Scientist: The target is the S-layer protein outer domain-containing protein from a Euryarchaeota archaeon: MPHAGVVARFLEEFTRDGVFDGSIVVGSPYTHGPFNTTARDSPYAVELGFFLGRLFAPRKDLIVRLDTEVKARGAGKEDMILVGGPVANIIAMDLNPHLAVNFDWKQVWRMESSRTGRPYADEQVGLIAKVPNPWNPKKVVVSLSGLHATGTMAAILGLTRQADEVLDGYRSGEEFYRVVAGQDRDGDGRPDAVSILE

The starting binder is a nanobody, numbered sequentially along its chain: QVQLVESGGGLVQAGASLRLSCAASGSISSITILVVGWYRQAPGKQRELVAAIFTKSGYMNYADSVKGRFTISRDRAKNMVYLQMNSLKPEDTAVYYCNFLYAYNGKREESWGQGTQVTVSS

Predicted complex (target, then binder):
């Protein structure tokens, strides 16, 4: 599997003796959250799951959690991969103010980067972020999110198919942010590659 | 790698204010600071988060019990972290600890101060 070493290093906190140790938190398939919406990007977690299955031995317990399940038990205090942005994923909504690259909806729906000062509004824009877990700073949260479902898909594709470029500059133990844009090279209306915006 | 020294604790009456200081020293240039914060531990209770600054985003997180009364701040040039505590209550009585979470040599590590006692009398 290409890029396996780079991704394994990026997800090193999720590994215990070769086994995946953490959770993947996806948006509930039912209407929920402050935007009263349904998560349409949660199925893309299946692509992530296939990829991770080549890096880690399986564990006995389910690794996928619904955002509503995590919220009902309080904030998640384990290592987590969040799939979806604040609209689709209420744990991602709670994480958002802790991100130096985050989502804003007070005027126009967009991603704002305090690193560059640049706003992003294109629906193909996705974010790969890794930060301390705000509810248990000894743990980490990895966010794979977008302005829309296509941006969330772009974040996942960037991590799973273009990791060497996308994760360039990551230093173990540190926070990380990568903004990507999905590209539809084959013209089928879905992204199949990504370009790096920051 | 990082040494932390708290100061500013003491005995005060309910409704008073105190300002805690945390001086950081040591190998600061060789680490990447991720989170700086204040924790407290009352007798017979577990240590709890009071306030934290997430350094990259600048976001400040507070325990519900202290929101609106306590303010965390940081002076990066002086390597100082502060906790301004207003409208103190007897329930705030605890040993207060400064904490840095940081990356060093590819690993995440913590440093703790020895603590400073805050006692709030009725």
């Amino acid at each position: 599997m290409p890029h396996a070493g780079v991704v394994a290093r990026f997800l090193e906190e999720f590994t215990r003796d070769g086994v995946f140790d953490g959770s993947i938190v996806v948006g509930s398939p039912y209407t929920h959250g402050p935007f009263n919406t349904t998560a349409r990007d949660s199925p893309y977690a299946v692509e992530l799951g296939f990829f991770l299955g080549r890096l880690f031995a399986p564990r006995k317990d389910l690794i996928v959690r619904l955002d509503t399940e995590v919220k009902a038990r309080g904030a998640g205090k384990e290592d987590m991969i969040l799939v979806g942005g604040p609209v689709a994923n209420i744990i991602a909504m709670d994480l958002n103010p802790h991100l130096a690259v985050n989502f804003d909806w007070k005027q126009v729906w967009r991603m704002e980067s305090s690193r560059t000062g640049r706003p992003y509004a294109d629906e193909q824009v996705g974010l790969i972020a890794k930060v301390p877990n705000p509810w248990n700073p000894k743990k980490v949260v990895v966010s794979l999110s977008g302005l829309h479902a296509t941006g969330t898909m772009a974040a996942i594709l960037g991590l799973t198919r273009q990791a060497d470029e996308v994760l360039d500059g990551y230093r173990s133990g540190e926070e990380f942010y990568r903004v990507v844009a999905g590209q539809d090279r084959d013209g089928d209306g879905r992204p199949d590659a990504v370009s790096i915006l920051e | 790698q990082v040494q932390l020294v708290e100061s500013g604790g003491g005995l005060v009456q309910a409704g008073a204010s105190l300002r805690l200081s945390c001086a950081a020293s040591g190998s600061i240039s060789s680490i990447t600071i991720l989170v700086v914060g204040w924790y407290r531990q009352a007798p017979g209770k577990q240590r709890e988060l009071v306030a934290a600054i997430f350094t990259k985003s600048g976001y400040m997180n507070y325990a519900d019990s202290v929101k609106g009364r306590f303010t965390i701040s940081r002076d990066r040039a002086k390597n100082m972290v502060y906790l301004q505590m207003n409208s103190l209550k007897p329930e705030d009585t605890a040993v207060y600890y400064c904490n840095f979470l940081y990356a060093y040599n590819g690993k995440r590590e913590e440093s703790w101060g020895q603590g400073t006692q805050v006692t709030v009398s009725s």

Colleague: All structures and binding outcomes here are computational estimates, and none has been measured.

Scientist: Is valine in place of the binder's Ile31 an upgrade?

Colleague: No, it is predicted to be more of a sidegrade, so the starting design stays. Neither side chain makes steady contact with the target from this CDR1 position. The binder's Arg108 loses a hydrogen bond to the backbone of target Lys138, at no evident cost.

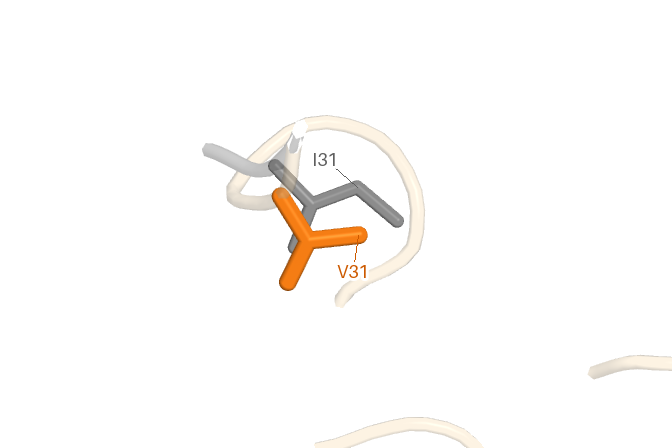
Valine (orange) in place of Ile31 (gray), with no target residue, otherwise blue, near enough to draw. These views use one predicted model apiece and draw its polar contacts as dashes; the text counts only contacts that most of the models share.

Scientist: Does valine in place of Thr55, in CDR2, make the binder less effective?

Colleague: No, more effective in the predictions, and this becomes the best design so far. Neither residue touches the target steadily, but the binder's Leu34 now rests against target Pro132. The benefit may be indirect, through the way the loops settle.

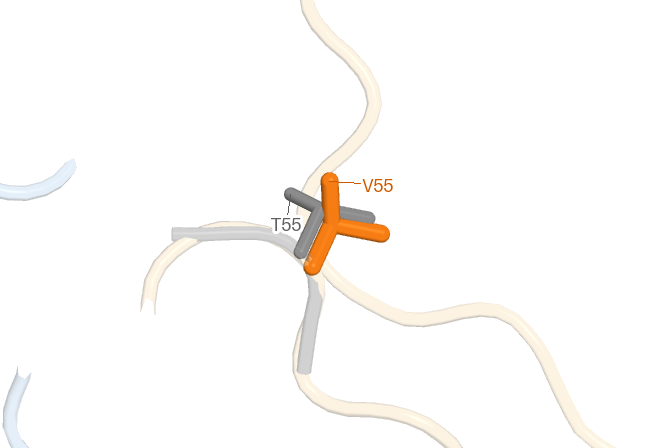
Valine in place of Thr55, with no target residue near enough to draw.

Scientist: With Val55 kept, could you say whether tyrosine in place of the binder's Phe54 is favourable?

Colleague: No, it is predicted to be unfavourable. Either ring at this CDR2 position lies against target His98 and Pro134, and the binder's Arg108 even gains contact with target Glu13. The contacts don't explain the decline, though partly burying the added hydroxyl could be costly.

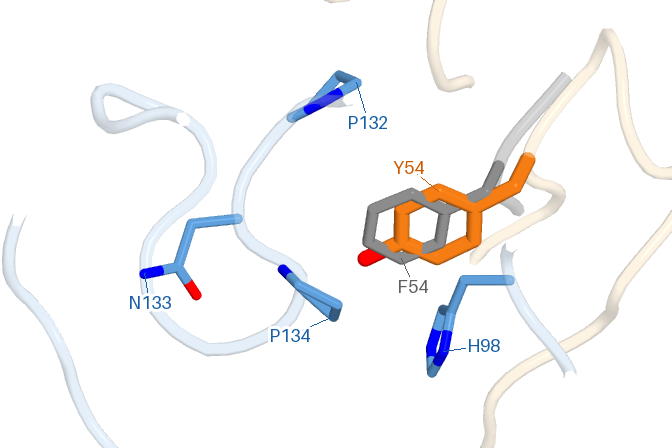
Tyrosine in place of Phe54, with target His98, Pro132, Asn133 and Pro134.

Scientist: Is asparagine in place of Ala103, in CDR3, an upgrade?

Colleague: No, a large predicted downgrade. Alanine sits against target Gly173, whereas with asparagine the binder cannot be placed reliably. Glycine allows a close approach to the target's backbone, which probably suits a methyl group better than a larger, polar amide.

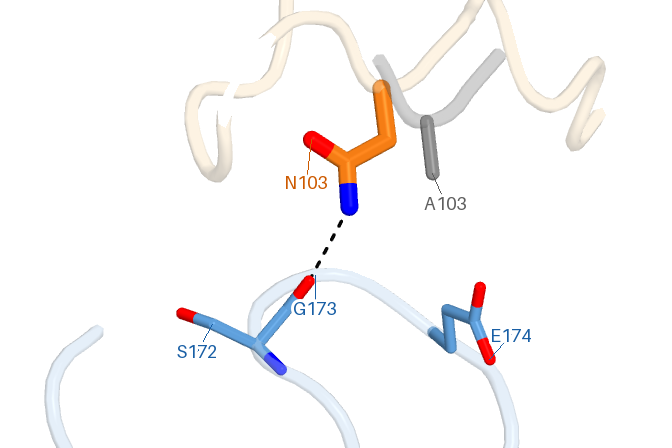
Asparagine in place of Ala103, with target Ser172, Gly173 and Glu174.

Scientist: Does glutamine in place of Leu101, also in CDR3, render the binder less effective?

Colleague: Yes, less effective as modelled. Leucine touches target Pro132 and Pro137, while glutamine touches Pro137 and Lys138. The binder's Val35 gains target Pro137, but its Leu34 and Ser57 lose target Pro132 and Leu99, respectively. The nonpolar proline rings seem to prefer a hydrocarbon neighbour.

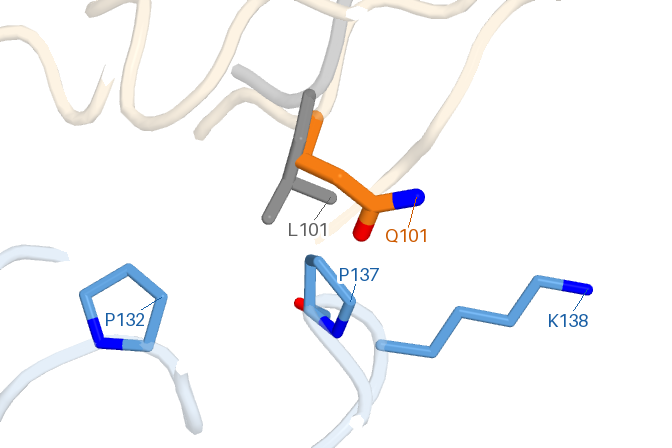
Glutamine in place of Leu101, with target Pro132, Pro137 and Lys138.

Scientist: Is lysine in place of the binder's Ser57 a favourable edit?

Colleague: No, it is computed to be strongly unfavourable. This CDR2 serine hydrogen-bonds to the backbone of target His98 and nestles against His98 and Leu99. With lysine, no dependable arrangement emerges. A long, charged chain probably cannot reproduce that short-range bond.

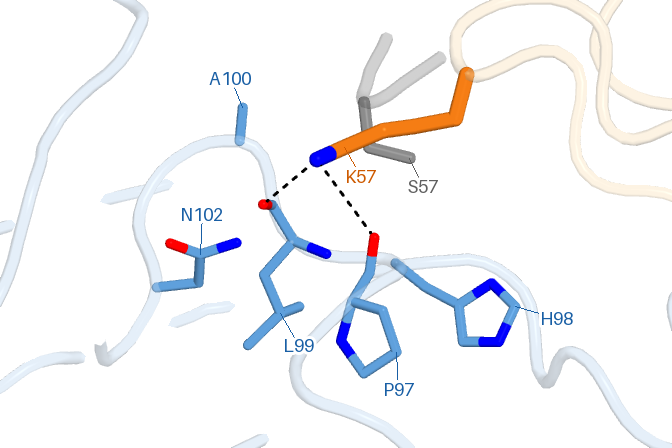
Lysine in place of Ser57, with target Pro97, His98, Leu99 and Ala100.

Scientist: Is isoleucine in place of Arg108, in CDR3, an upgrade?

Colleague: No, the prediction is a steep downgrade. Arginine hydrogen-bonds to the backbone of target Pro137 and Lys138 and leans on target Gly173. The isoleucine design has no trustworthy placement, plausibly because the new side chain cannot donate hydrogen bonds.

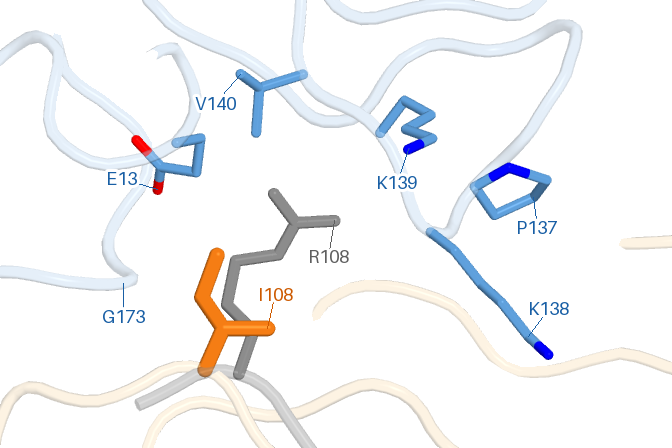
Isoleucine in place of Arg108, with target Glu13, Pro137, Lys138 and Gly173.

Scientist: Does tyrosine in place of that same Arg108 make the binder less effective?

Colleague: Yes, far less effective by prediction, and its position on the target is uncertain. Tyrosine can donate a hydrogen bond, but a hydroxyl on a rigid ring is probably a poor substitute for arginine's flexible reach and charged tip.

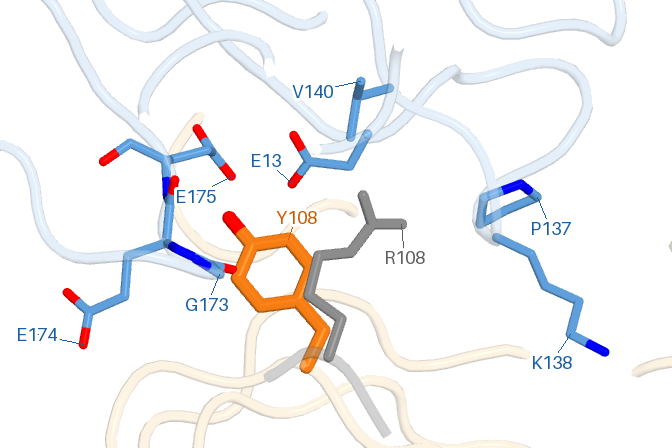
Tyrosine in place of Arg108, laid onto the earlier design's pose, with target Pro137, Lys138, Val140 and Gly173.

Scientist: Could you say whether asparagine in place of the binder's Arg108 is favourable?

Colleague: No, it is predicted to be very unfavourable, again without a reliable complex. Its amide can donate hydrogen bonds but may be too short to reach the target's backbone. Together, these replacements suggest that arginine's combination of length, charge and hydrogen bonding matters.

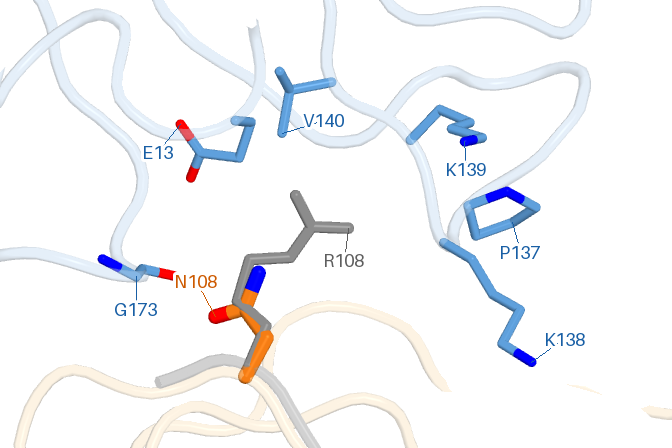
Asparagine in place of Arg108, laid onto the earlier design's pose, with target Glu13, Pro137, Lys138 and Gly173.

Scientist: Is isoleucine in place of the binder's Phe54 an upgrade?

Colleague: No, a major computed downgrade. Phenylalanine lies against target His98 and Pro134, while isoleucine leaves the binding arrangement unresolved. Being hydrophobic is apparently not enough. Since tyrosine costs less, a flat aromatic face seems important against the histidine and proline rings.

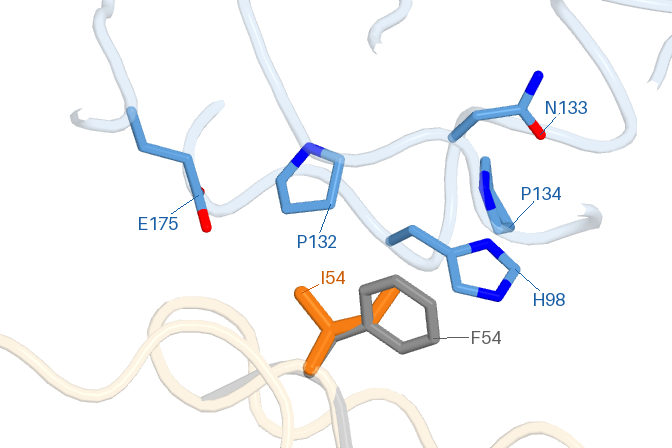
Isoleucine in place of Phe54, laid onto the earlier design's pose, with target His98, Pro132 and Pro134.

Scientist: Does valine in place of Tyr59, in CDR2, leave the binder less effective?

Colleague: Yes, it is expected to be less effective. Tyrosine covers target Pro97 and His98, and valine reaches only His98. The binder's Val35, Leu49 and Phe54 gain contact with target Pro137, but its Leu34 leaves target Pro132. Its Ser57 also loses the bond to target His98 and the contact with Leu99, which may help outweigh the gains.

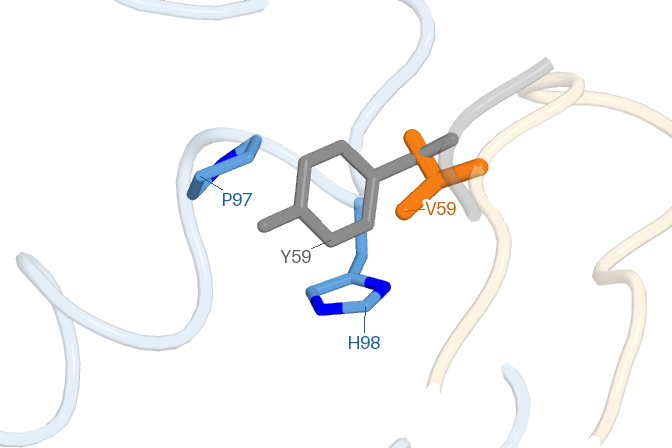
Valine in place of Tyr59, with target Pro97 and His98.

Scientist: Would valine in place of Gly106, in CDR3, be favourable?

Colleague: No, it is modelled as highly unfavourable. Glycine only grazes target Glu12, Ser172 and Gly173, and valine just brushes Ser172, while the binder's Leu34 loses target Pro132. These small changes hardly explain so large a drop. Valine's branching next to the backbone might distort the loop.

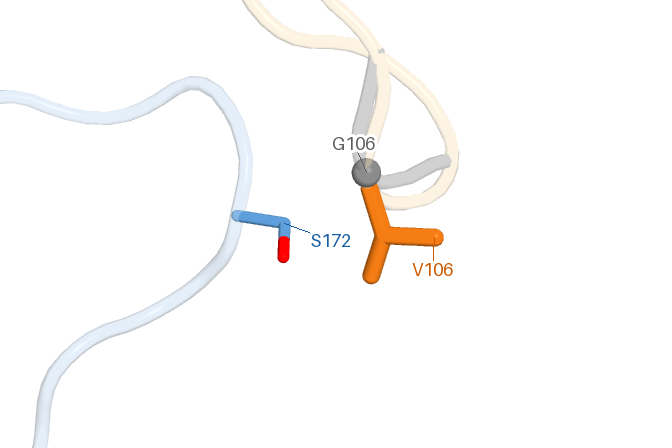
Valine in place of Gly106, with target Ser172.

Scientist: Is leucine in place of Lys56, in CDR2, an upgrade?

Colleague: No, a predicted downgrade. Lysine lies against target Glu175, and leucine keeps that contact while adding target Ala100 and Tyr177. The broader packing may not repay the loss of a positive charge beside an acidic residue.

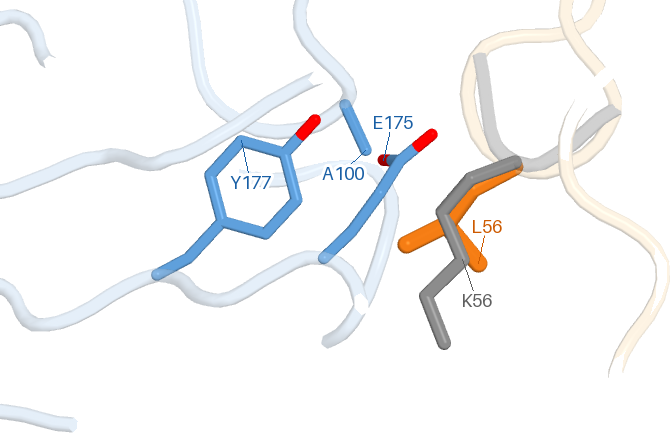
Leucine in place of Lys56, with target Ala100, Glu175 and Tyr177.

Scientist: Does serine in place of the binder's Tyr59 render it less effective?

Colleague: No, it is predicted to be more effective, and serine joins Val55 in the best design so far. It gives up target Pro97 but stays against His98 and hydrogen-bonds to it. The binder's Val35, Phe54 and framework Leu49 gain target Pro137, while its Leu34 and Leu101 lose target Pro132.

Valine at position 59 brings the same Pro137 contacts, so those alone cannot explain the improvement. The likelier difference is that serine adds a hydrogen bond while preserving that of the binder's Ser57.

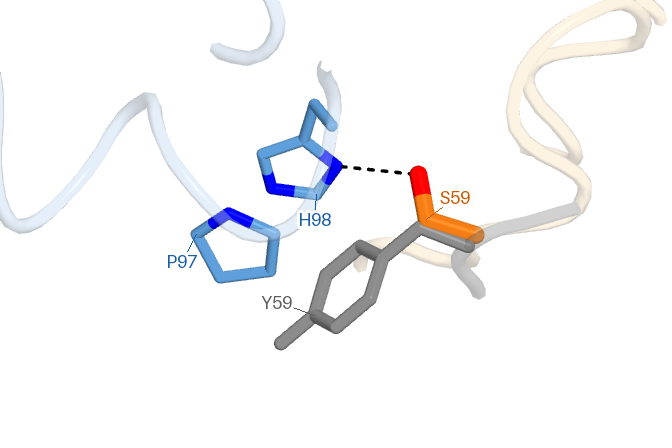
Serine in place of Tyr59, with target Pro97 and His98.

Scientist: On that design, is arginine in place of the binder's Gly106 favourable?

Colleague: It is neutral in the predictions, so glycine stays. Glycine's glancing contacts give way to a positive charge near target Arg171, a potentially repulsive pairing with no evident net cost. Since arginine is tolerated, valine's problem here is more likely shape than size.

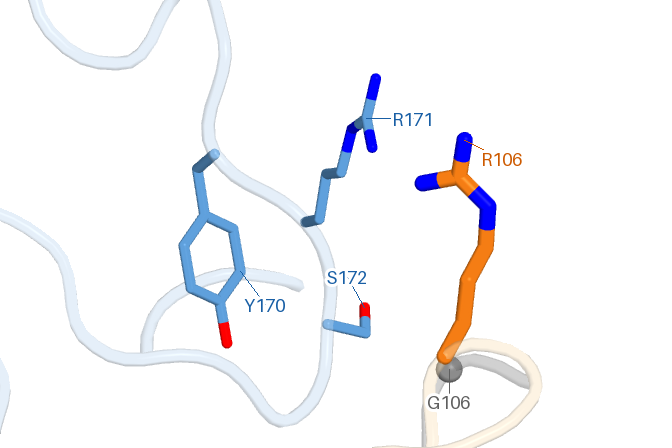
Arginine in place of Gly106, with target Tyr170, Arg171 and Ser172.

Scientist: Is glutamine in place of Val35, in CDR1, an upgrade?

Colleague: No, a severe downgrade as computed. Valine touches target Pro132 and Pro137, and glutamine keeps only Pro137. The binder's Leu34 and Leu101 regain Pro132, but its Leu49 loses Pro137 and its Phe54 loses both prolines. A longer, polar side chain appears to disrupt this nonpolar cluster.

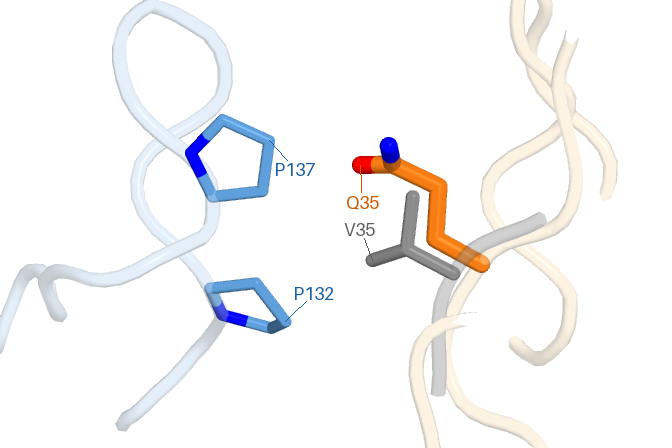
Glutamine in place of Val35, with target Pro132 and Pro137.

Scientist: Does valine in place of Leu34, also in CDR1, make the binder less effective?

Colleague: Yes, less effective in the prediction. Leucine only skims target Pro132 and Gly173 through Glu175, whereas valine settles against Pro132. The binder's Ala103 gains target Glu174, but its Asn61 loses contact with target His98. That trade does not clearly explain the decline.

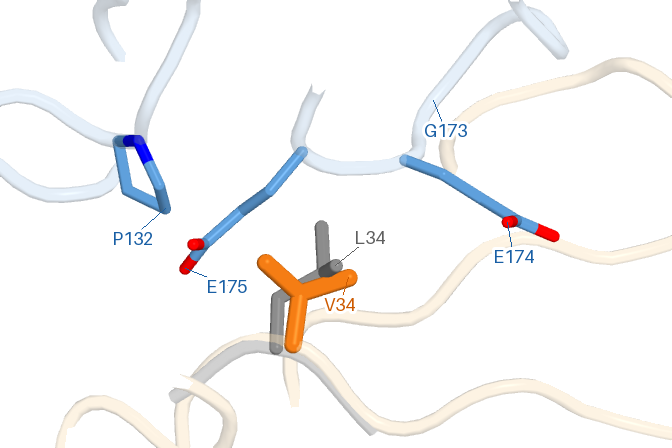
Valine in place of Leu34, with target Pro132, Gly173, Glu174 and Glu175.

Scientist: Which design is best overall?

Colleague: The one with valine in place of Thr55 and serine in place of Tyr59. It is predicted to bind far better than the start, and its interface is modelled with confidence: QVQLVESGGGLVQAGASLRLSCAASGSISSITILVVGWYRQAPGKQRELVAAIFVKSGSMNYADSVKGRFTISRDRAKNMVYLQMNSLKPEDTAVYYCNFLYAYNGKREESWGQGTQVTVSS

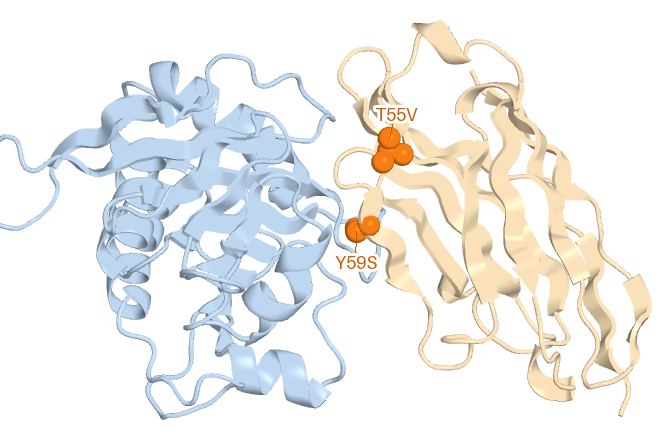
The final complex, with the target pale blue, the binder pale orange and its Val55 and Ser59 side chains as orange spheres.

Scientist: What does this target want from a binder?

Colleague: The predictions favour nonpolar side chains against target Pro132, Pro134 and Pro137, supplied by the binder's Val35, Leu101 and aromatic Phe54. Beside target His98, they favour small hydrogen-bonding serines at binder positions 57 and 59. They also favour the binder's small Ala103 against target Gly173, its Lys56 beside target Glu175, and its Arg108 reaching the backbone of target Pro137. The binder's Val55 seems to help indirectly. Its Thr32, Leu49, Asn61 and Glu110 make contacts too, but no edit tests them.

The predictions argue against glutamine in the proline-facing cluster, bulkier residues at binder positions 57 and 103, leucine at 56, valine at 34, 59 or 106, and replacing the binder's Phe54 or Arg108.